# Substitutions in a minibinder against a DUF86 domain-containing protein

The target was a DUF86 domain-containing protein from Actinomycetota.

Target sequence: MVDVSRIDELLTMLARYVRILRKLAELPLDEYQKDPRNFGSAERFLQLAIETTLSIGHHIIATSGFDQPTSYADVFRVMGKERVLKMDFAATLEPMARMRNRLVHHYEDIEPARVYEVLRTHLDDFDRFARAIAEYIEAVQS

Starting binder sequence: MTPDELLQRIERRHGAEVQVEFAEWLLDDAPKNPAYANLSMRELFRIFKELNGIPDDPNDDLQ

Predicted starting complex, target first:
């Protein structure tokens, strides 16, 4: 039921997006802010990283017959309820849906320093998500 | 066009792989070449396409 090849493709792309974001996070804040290319790339690839986690979640929910989520934030709630993710970890991911919505709305510019703070403090969440998904997929294949 | 908007257009026209490769090149390789220091992001994408054998697309220059 779960398309493992599809999940692997999404996880591969997620890892590439996160690698770009980590390189941007390694810049000192003042160098990050000097060049619009830095925060433009950060906004773009943060949005893609979040959307990729949501796509993985939607795929697992749909193919496993779990309850349909009512919103982007609800995707993570369902994944916690169904034990694809630990429940407390899933709850910490729910703010990603709000961040994605802000990144998509072109009329509501996000301060570059705020995106930079996310890069400095929350990128490990993507790695933890990816590991949890890989473990889940391995468990259901056996 | 903002850098975010240009990257979004690159994904749409050339795919996610090209978009990621260009962004990586902008961070890792382009800063090492002094000839690139004053070029726009659009000019840098044209050079990136040449270096990687990606066919020129006149629609990449549209606003």
């Amino acid at each position: 039921m779960v398309d493992v090849s599809r999940i692997d493709e999404l996880l591969t792309m997620l890892a590439r997006y996160v690698r770009i974001l980590r390189k941007l996070a390694e810049l000192p804040l003042d160098e990050y802010q000097k060049d619009p290319r830095n925060f433009g790339s950060a906004e773009r690839f943060l949005q893609l990283a979040i959307e990729t986690t949501l796509s993985i979640g939607h795929h697992i929910i749909a193919t496993s017959g779990f309850d349909q989520p009512t919103s982007y934030a609800d995707v993570f709630r369902v994944m916690g309820k169904e034990r694809v993710l630990k429940m407390d970890f899933a709850a910490t991911l729910e703010p990603m849906a709000r961040m994605r919505n802000r990144l998509v709305h072109h009329y509501e510019d996000i301060e570059p320093a705020r995106v930079y703070e996310v890069l400095r403090t929350h990128l490990d969440d993507f790695d933890r998500f990816a590991r949890a998904i890989a473990e889940y997929i391995e468990a259901v294949q056996s | 066009m903002t850098p975010d908007e240009l990257l979004q257009r690159i994904e749409r026209r050339h795919g996610a792989e090209v978009q990621v490769e260009f962004a990586e090149w902008l961070l890792d390789d382009a800063p090492k070449n002094p000839a690139y220091a004053n070029l726009s992001m659009r000019e840098l994408f044209r050079i990136f396409k040449e270096l990687n054998g990606i066919p020129d697309d006149p629609n990449d220059d549209l606003q």

All structures and binding effects described here were computed, and would need to be confirmed by experiment.

## 1. A23G

Binder Ala23, in helix 2, rested against target Phe45. The A23G mutant was predicted to engage the target more strongly than the starting binder did, and it became the parent sequence.

Gly23 only grazed target Ile20 and Phe45, but contacts appeared elsewhere: binder Val20 reached target Met13, while binder Leu44 and the Leu39 backbone met target Arg37. Removing the methyl group may have let helix 2 settle closer to the target.

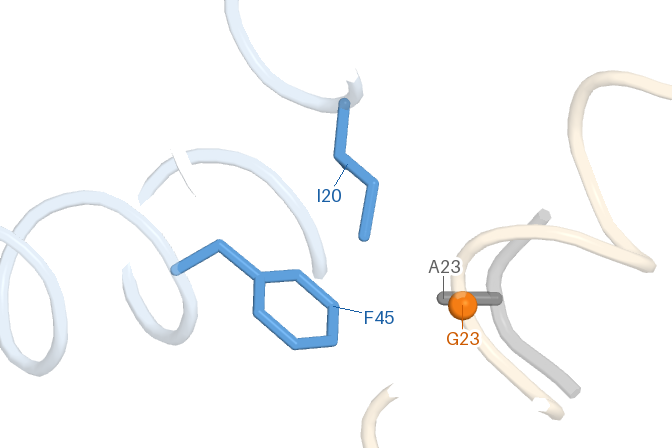
A23G beside target Ile20 and Phe45, with the old side chain in gray, the new residue in orange and target residues in blue. Here and below, any dashes link polar atoms that lie close in one sampled model; the text counts only contacts that most of the models share.

## 2. R13D

Binder Arg13, in helix 1, had no lasting contact with the target. Following R13D, the binder was expected to bind about as strongly as before, and the parent sequence was kept. The aspartate found no partner either, which probably explains why a charge reversal mattered so little.

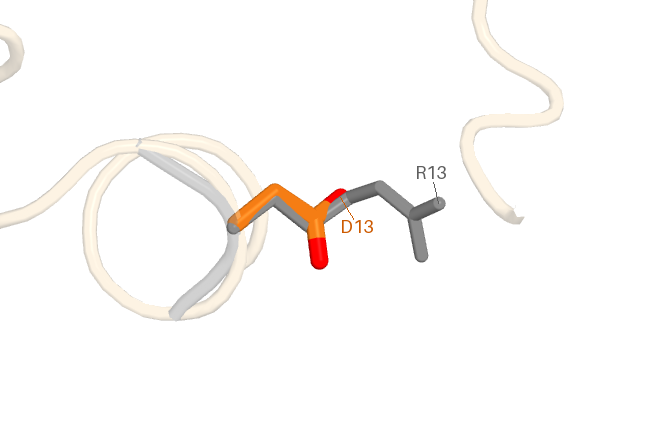
R13D, with no target residue near enough to be drawn.

## 3. L7R

Binder Leu7, in helix 1, lay against target Ser41 and Arg44. The binder bearing L7R fell far below the parent sequence in predicted binding and was dropped.

The mutant could not be placed reliably on the target, so its contacts were unknown. A plausible reason for the loss is that a long, positive side chain replaced a snug hydrophobic one right beside target Arg44.

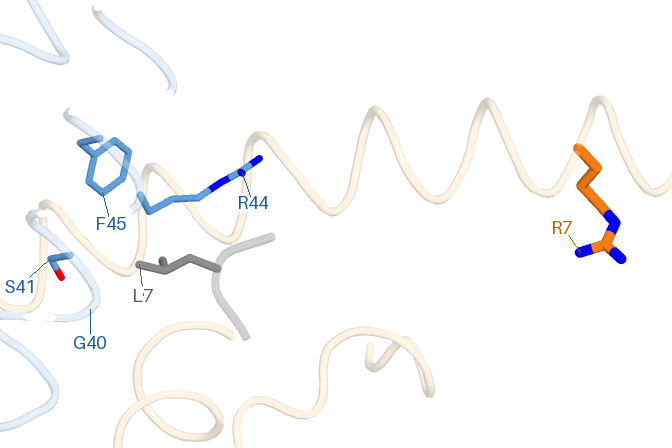
L7R overlaid on the parent's pose, with target Gly40, Ser41, Arg44 and Phe45.

## 4. E24L

Binder Glu24, in helix 2, formed a salt bridge with target Arg16 and leaned on target Ile20. According to the model, E24L probably impaired recognition of the target, so the glutamate stayed.

Leu24 touched target Arg19, Ile20 and Lys23 but could not pair with Arg16. Target Arg44 also lost its polar bonds to binder Glu11 and Gln19, while gaining a salt bridge to binder Asp4. Hydrophobic contact in this basic patch apparently did not repay what was lost.

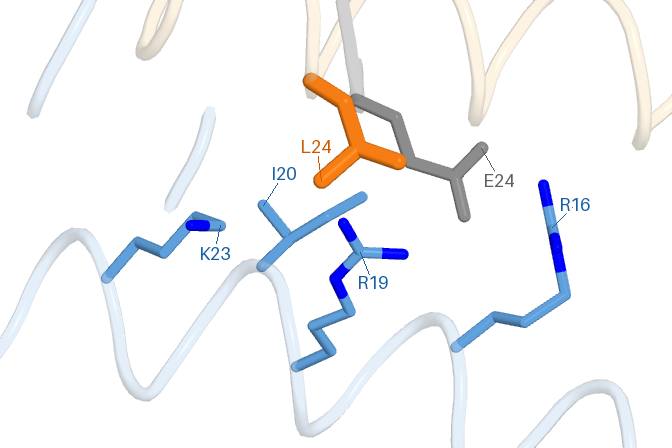
E24L among target Arg16, Arg19, Ile20 and Lys23.

## 5. E24R

E24R reversed the charge of the same binder glutamate, the partner of target Arg16 and Ile20. In the prediction it likely left complex formation unaffected, and it was not carried forward.

Arg24 still touched target Ile20, and binder Glu21 took over the salt bridge to target Arg16. That handover may have cushioned the substitution, although polar bonds to target Arg37 and Arg44 also disappeared without evident cost.

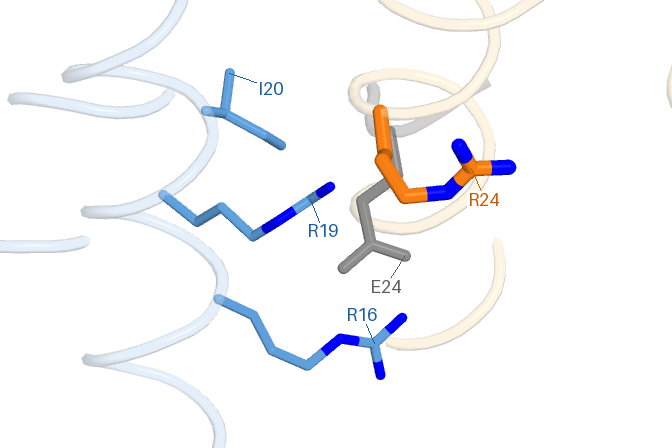
E24R near target Arg16, Arg19 and Ile20.

## 6. G23L

Binder Gly23 made only glancing contact with target Ile20 and Phe45. The G23L mutant was computed to engage the target far less strongly than the parent sequence did, and was discarded.

No trustworthy bound arrangement emerged. Since even alanine had fared less well than glycine here, leucine was probably too bulky to fit between helix 2 and the target.

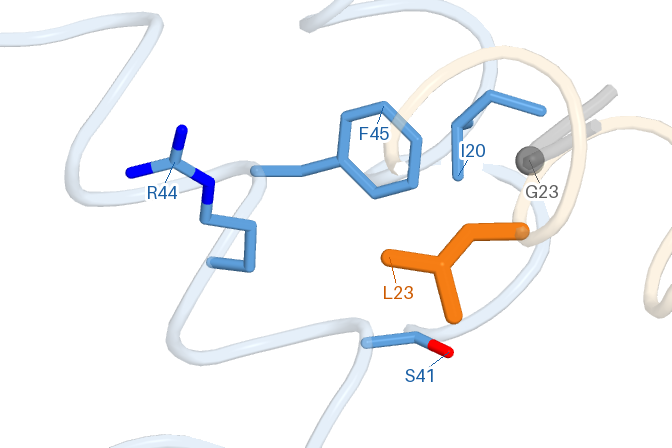
G23L with target Ile20, Ser41, Arg44 and Phe45.

## 7. L39K

Binder Leu39, in a loop, formed a hydrogen bond through its backbone to target Arg37. Following L39K, modelled binding was about as strong as before, and the parent sequence stood. Lys39 made the same bond, suggesting that the position of the main chain mattered more here than the side chain.

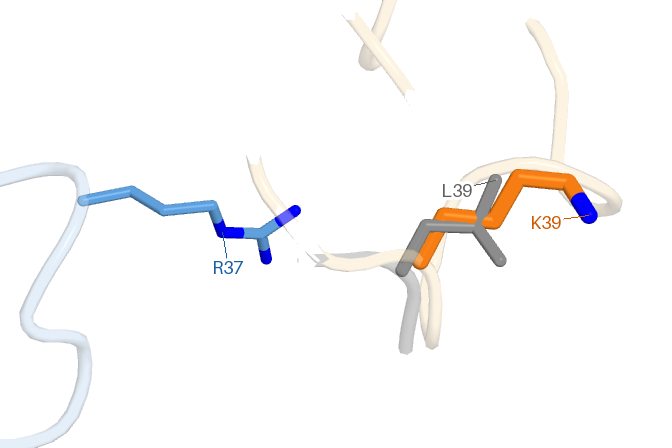
L39K next to target Arg37.

## 8. G23K

G23K put a long, charged side chain on binder Gly23, which had just brushed target Ile20 and Phe45. In the model, the binder bearing it underperformed the parent sequence by a wide margin, so glycine was retained.

As with leucine, the complex could not be modelled with confidence. Similar results for a hydrophobic and a charged residue pointed to lack of room as the likely cause.

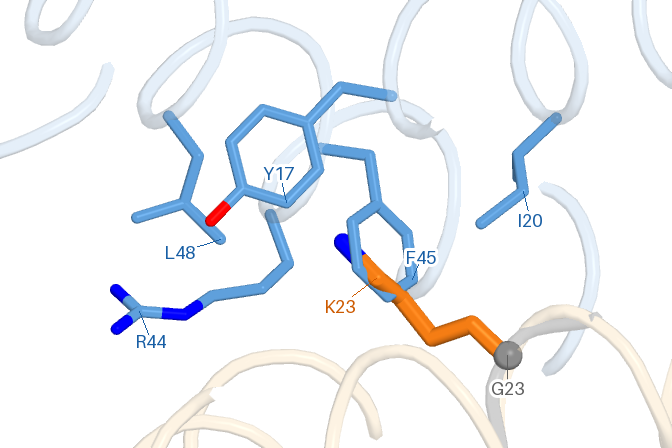
G23K overlaid on the parent's pose, with target Tyr17, Ile20, Arg44, Phe45 and Leu48.

## 9. Q8D

Binder Gln8, in helix 1, lay alongside target Arg44. Per the model, Q8D probably left recognition of the target intact, and the parent sequence did not change.

Asp8 kept that contact and added a salt bridge to Arg44, as did binder Asp4. Meanwhile, binder Glu11 and Gln19 lost their bonds to the same arginine. It seemed to have swapped partners for no net gain.

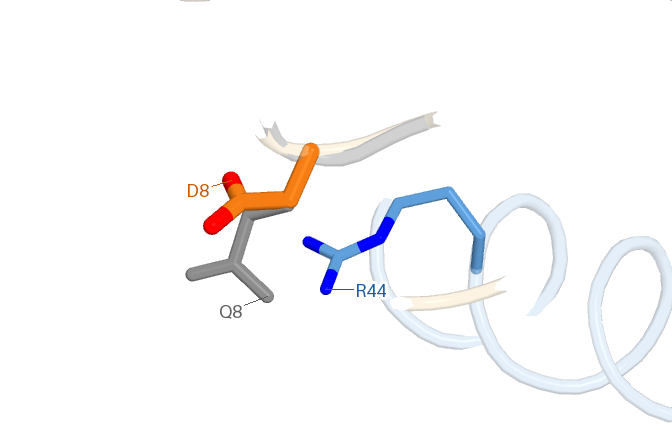
Q8D beside target Arg44.

## 10. Q19F

Binder Gln19, in helix 2, formed a hydrogen bond with target Arg44 and sat against target Phe45. The prediction was that Q19F likely disfavored complex formation, and heavily, so it was rejected.

Phe19 touched target Arg44, Phe45 and Leu48, and binder Glu11 also reached Leu48, but the hydrogen bond was gone. Losing that bond, or crowding the site with a rigid ring, may have been responsible, though the contacts alone did not explain so large a drop.

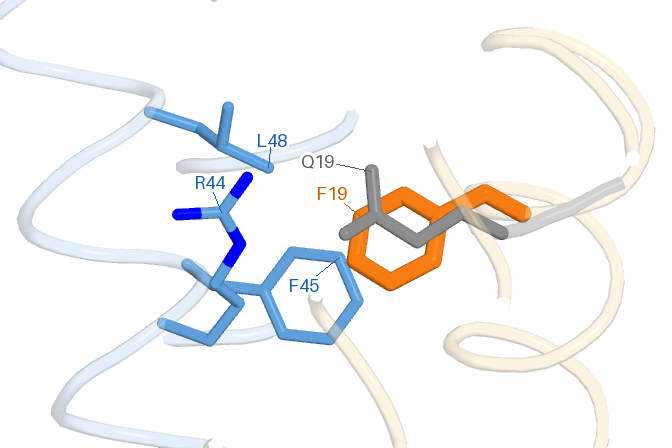
Q19F with target Arg44, Phe45 and Leu48.

## 11. D4Y

Binder Asp4, in helix 1, touched target Gly40 and sat close to the like charge of target Glu43. The D4Y mutant was predicted to engage the target more strongly than the parent sequence did. It became the new parent, carrying both A23G and D4Y.

Tyr4 lay against target Gly40, Glu43, Arg44 and Tyr107, and formed hydrogen bonds with target Gln47 and the backbone of target Leu103. Binder Glu5 now reached target Tyr107 too, while binder Leu44 left target Arg37. The gain plausibly came from relieving charge repulsion while adding a ring for packing and a hydroxyl for hydrogen bonding.

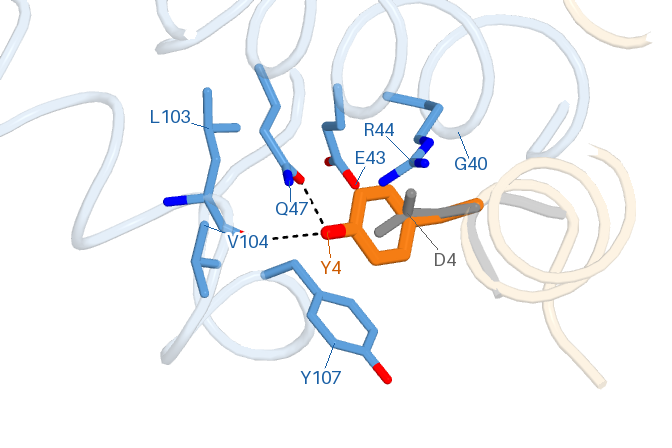
D4Y among target Gly40, Glu43, Arg44, Gln47, Leu103, Val104 and Tyr107.

## 12. E24K

Binder Glu24 still paired with target Arg16 and touched target Ile20. Following E24K, the binder was expected to bind more weakly, and the substitution was set aside.

Lys24 kept only the Ile20 contact, and binder Glu21 picked up target Arg16. Other losses included the salt bridge from binder Asp28 to target Arg19. A positive charge may have suited this basic patch poorly, but arginine had been tolerated in the earlier parent with the same Glu21 handover, so charge alone could not account for the result.

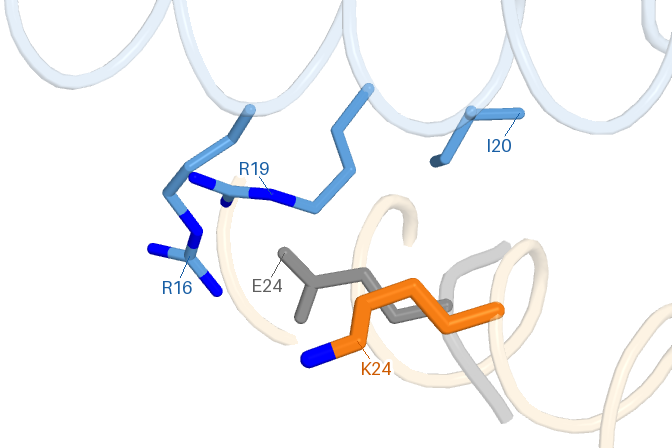
E24K near target Arg16, Arg19 and Ile20.

## 13. R9M

Binder Arg9, in helix 1, had no consistent partner on the target. The binder bearing R9M performed like the parent sequence in the prediction and was not adopted. Methionine also stayed out of the interface, so there was presumably little to gain or lose.

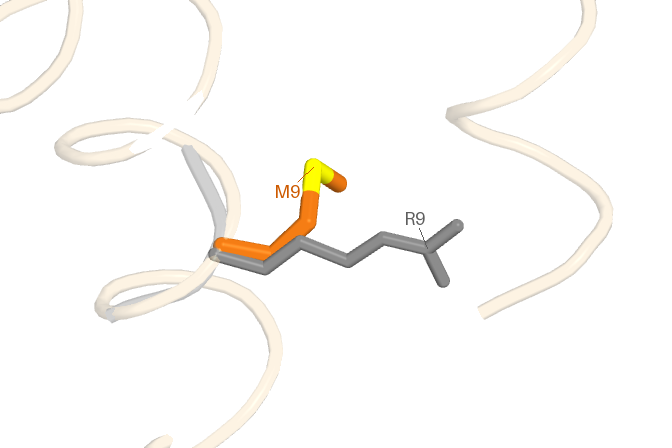
R9M, with no target residue within drawing range.

## 14. D57S

Binder Asp57, in a loop near the C-terminus, made no stable contact with the target. By the model's estimate, D57S probably left recognition unchanged, and the parent sequence was kept. Serine made no stable contact either, so this negative charge seemed to contribute little to the complex.

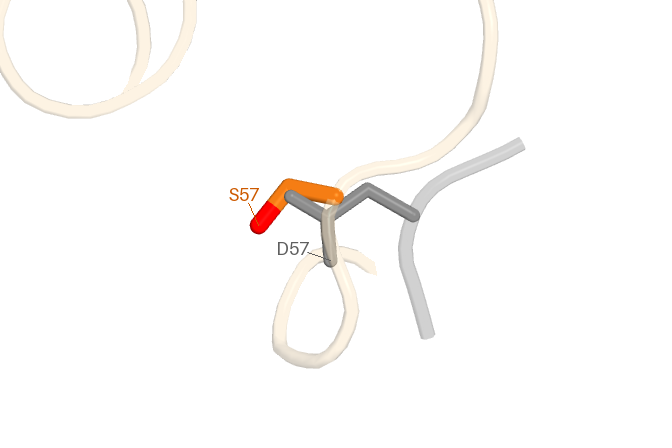
D57S, with no target residue close enough to show.

## 15. V20L

Binder Val20, in helix 2, nestled against target Met13, Arg16 and Tyr17. In the calculation, V20L likely made little difference to complex formation, and valine stayed.

Leu20 held on to target Arg16 and Tyr17 but no longer met Met13. The site apparently accepted a slightly larger aliphatic side chain without rewarding it.

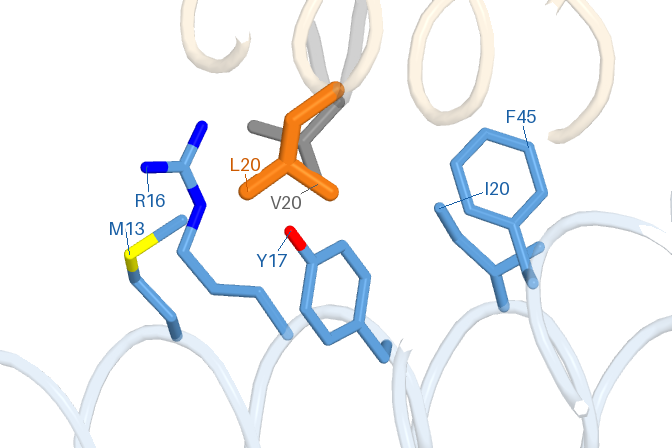
V20L with target Met13, Arg16, Tyr17, Ile20 and Phe45.

## 16. V20Y

V20Y placed an aromatic ring where binder Val20 had met target Met13, Arg16 and Tyr17. This mutant was modelled as engaging the target less strongly than the parent sequence did, and was not kept.

Tyr20 touched target Arg16 and Ile20 and formed a hydrogen bond with target Arg19, leaving Met13 and Tyr17 behind. Binder Glu24 lost both its usual partners and paired with target Lys23 instead. The ring was probably too large for the valine's site and displaced its neighbor.

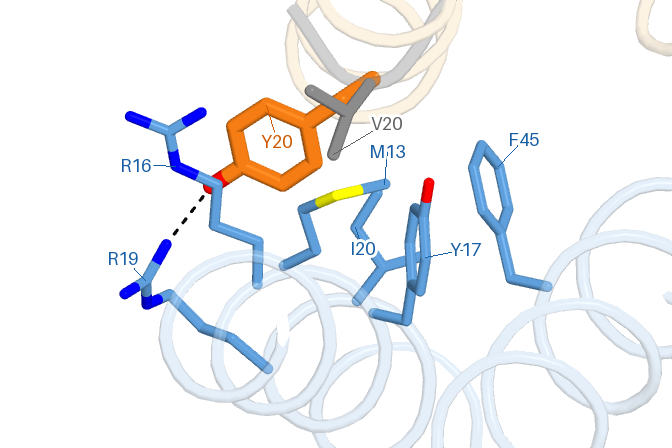
V20Y with target Met13, Arg16, Tyr17, Arg19, Ile20 and Phe45.

## 17. P3F

Binder Pro3, at the start of helix 1, rested on target Pro36 and Arg37. The model suggested that P3F probably impaired recognition of the target, so proline remained.

Phe3 contacted target Arg37, Gly40 and Ser41. Although binder Leu44 regained target Arg37, the backbones of binder Ala37 and Leu39 lost their hydrogen bonds to it, and binder Tyr4 came away from target Gly40. The larger side chain may have disturbed the loop's hold on that arginine.

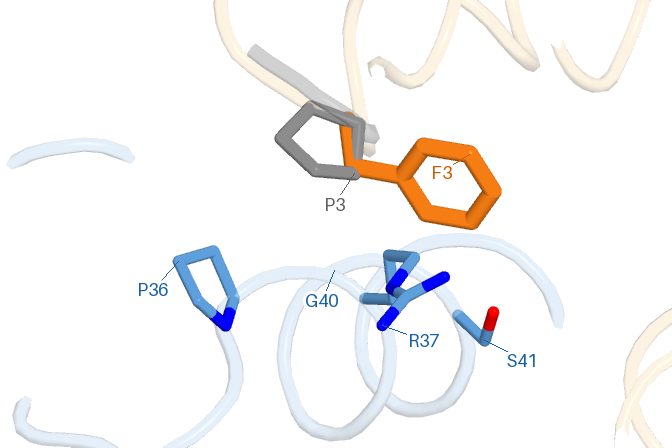
P3F beside target Pro36, Arg37, Gly40 and Ser41.

## 18. E5I

Binder Glu5, in helix 1, touched target Tyr107 and formed a hydrogen bond with it, but also sat near the negative charge of target Glu108. As computed, E5I likely left complex formation unaffected, and the parent sequence was retained.

Ile5 still lay against target Tyr107. The hydrogen bond and the like-charge pairing disappeared together, and their effects may have roughly cancelled.

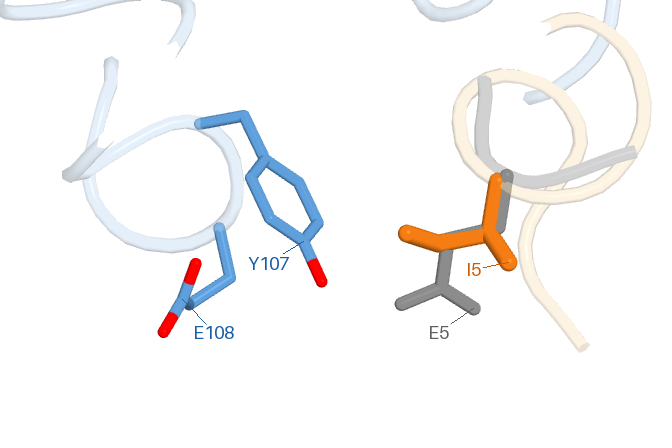
E5I next to target Tyr107 and Glu108.

## The final design and what the target wanted

The best design of the series carried D4Y and A23G. Its predicted binding was far better than that of the starting binder, and its interface was modelled with confidence.

Final binder sequence: MTPYELLQRIERRHGAEVQVEFGEWLLDDAPKNPAYANLSMRELFRIFKELNGIPDDPNDDLQ

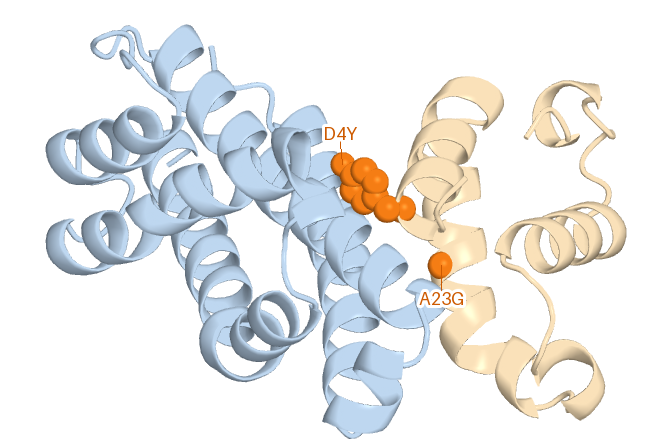
The whole final complex, with the target in pale blue, the binder in pale orange and the D4Y and A23G sites as orange spheres.

On binder helix 1, the predictions favored tyrosine over aspartate at position 4, where it reached target Gln47, Leu103 and Tyr107 and avoided a like charge beside target Glu43. They also favored a compact proline at position 3 and a hydrophobic leucine at position 7, against target Ser41, Arg44 and Phe45. Target Arg44 was already served by binder Gln8, Glu11 and Gln19, and another acid nearby added nothing.

On helix 2, they favored glycine at position 23, a hydrogen-bonding glutamine at 19 and a modest aliphatic residue, valine or leucine, at 20. Binder Glu17, Glu24 and Asp28 complemented target Arg16, Arg19 and Lys23, while binder Leu27 covered target Ile20 and Leu24. Nothing tried at position 24 surpassed glutamate, although arginine matched it. The binder loop held target Arg37 through backbone bonds, and positions 5, 9, 13, 39 and 57 each tolerated the one substitution tested.

The predictions argued most strongly against a large side chain at binder position 23, arginine at 7 and phenylalanine at 19, and less severely against aromatic rings at 3 and 20 or leucine and lysine at 24.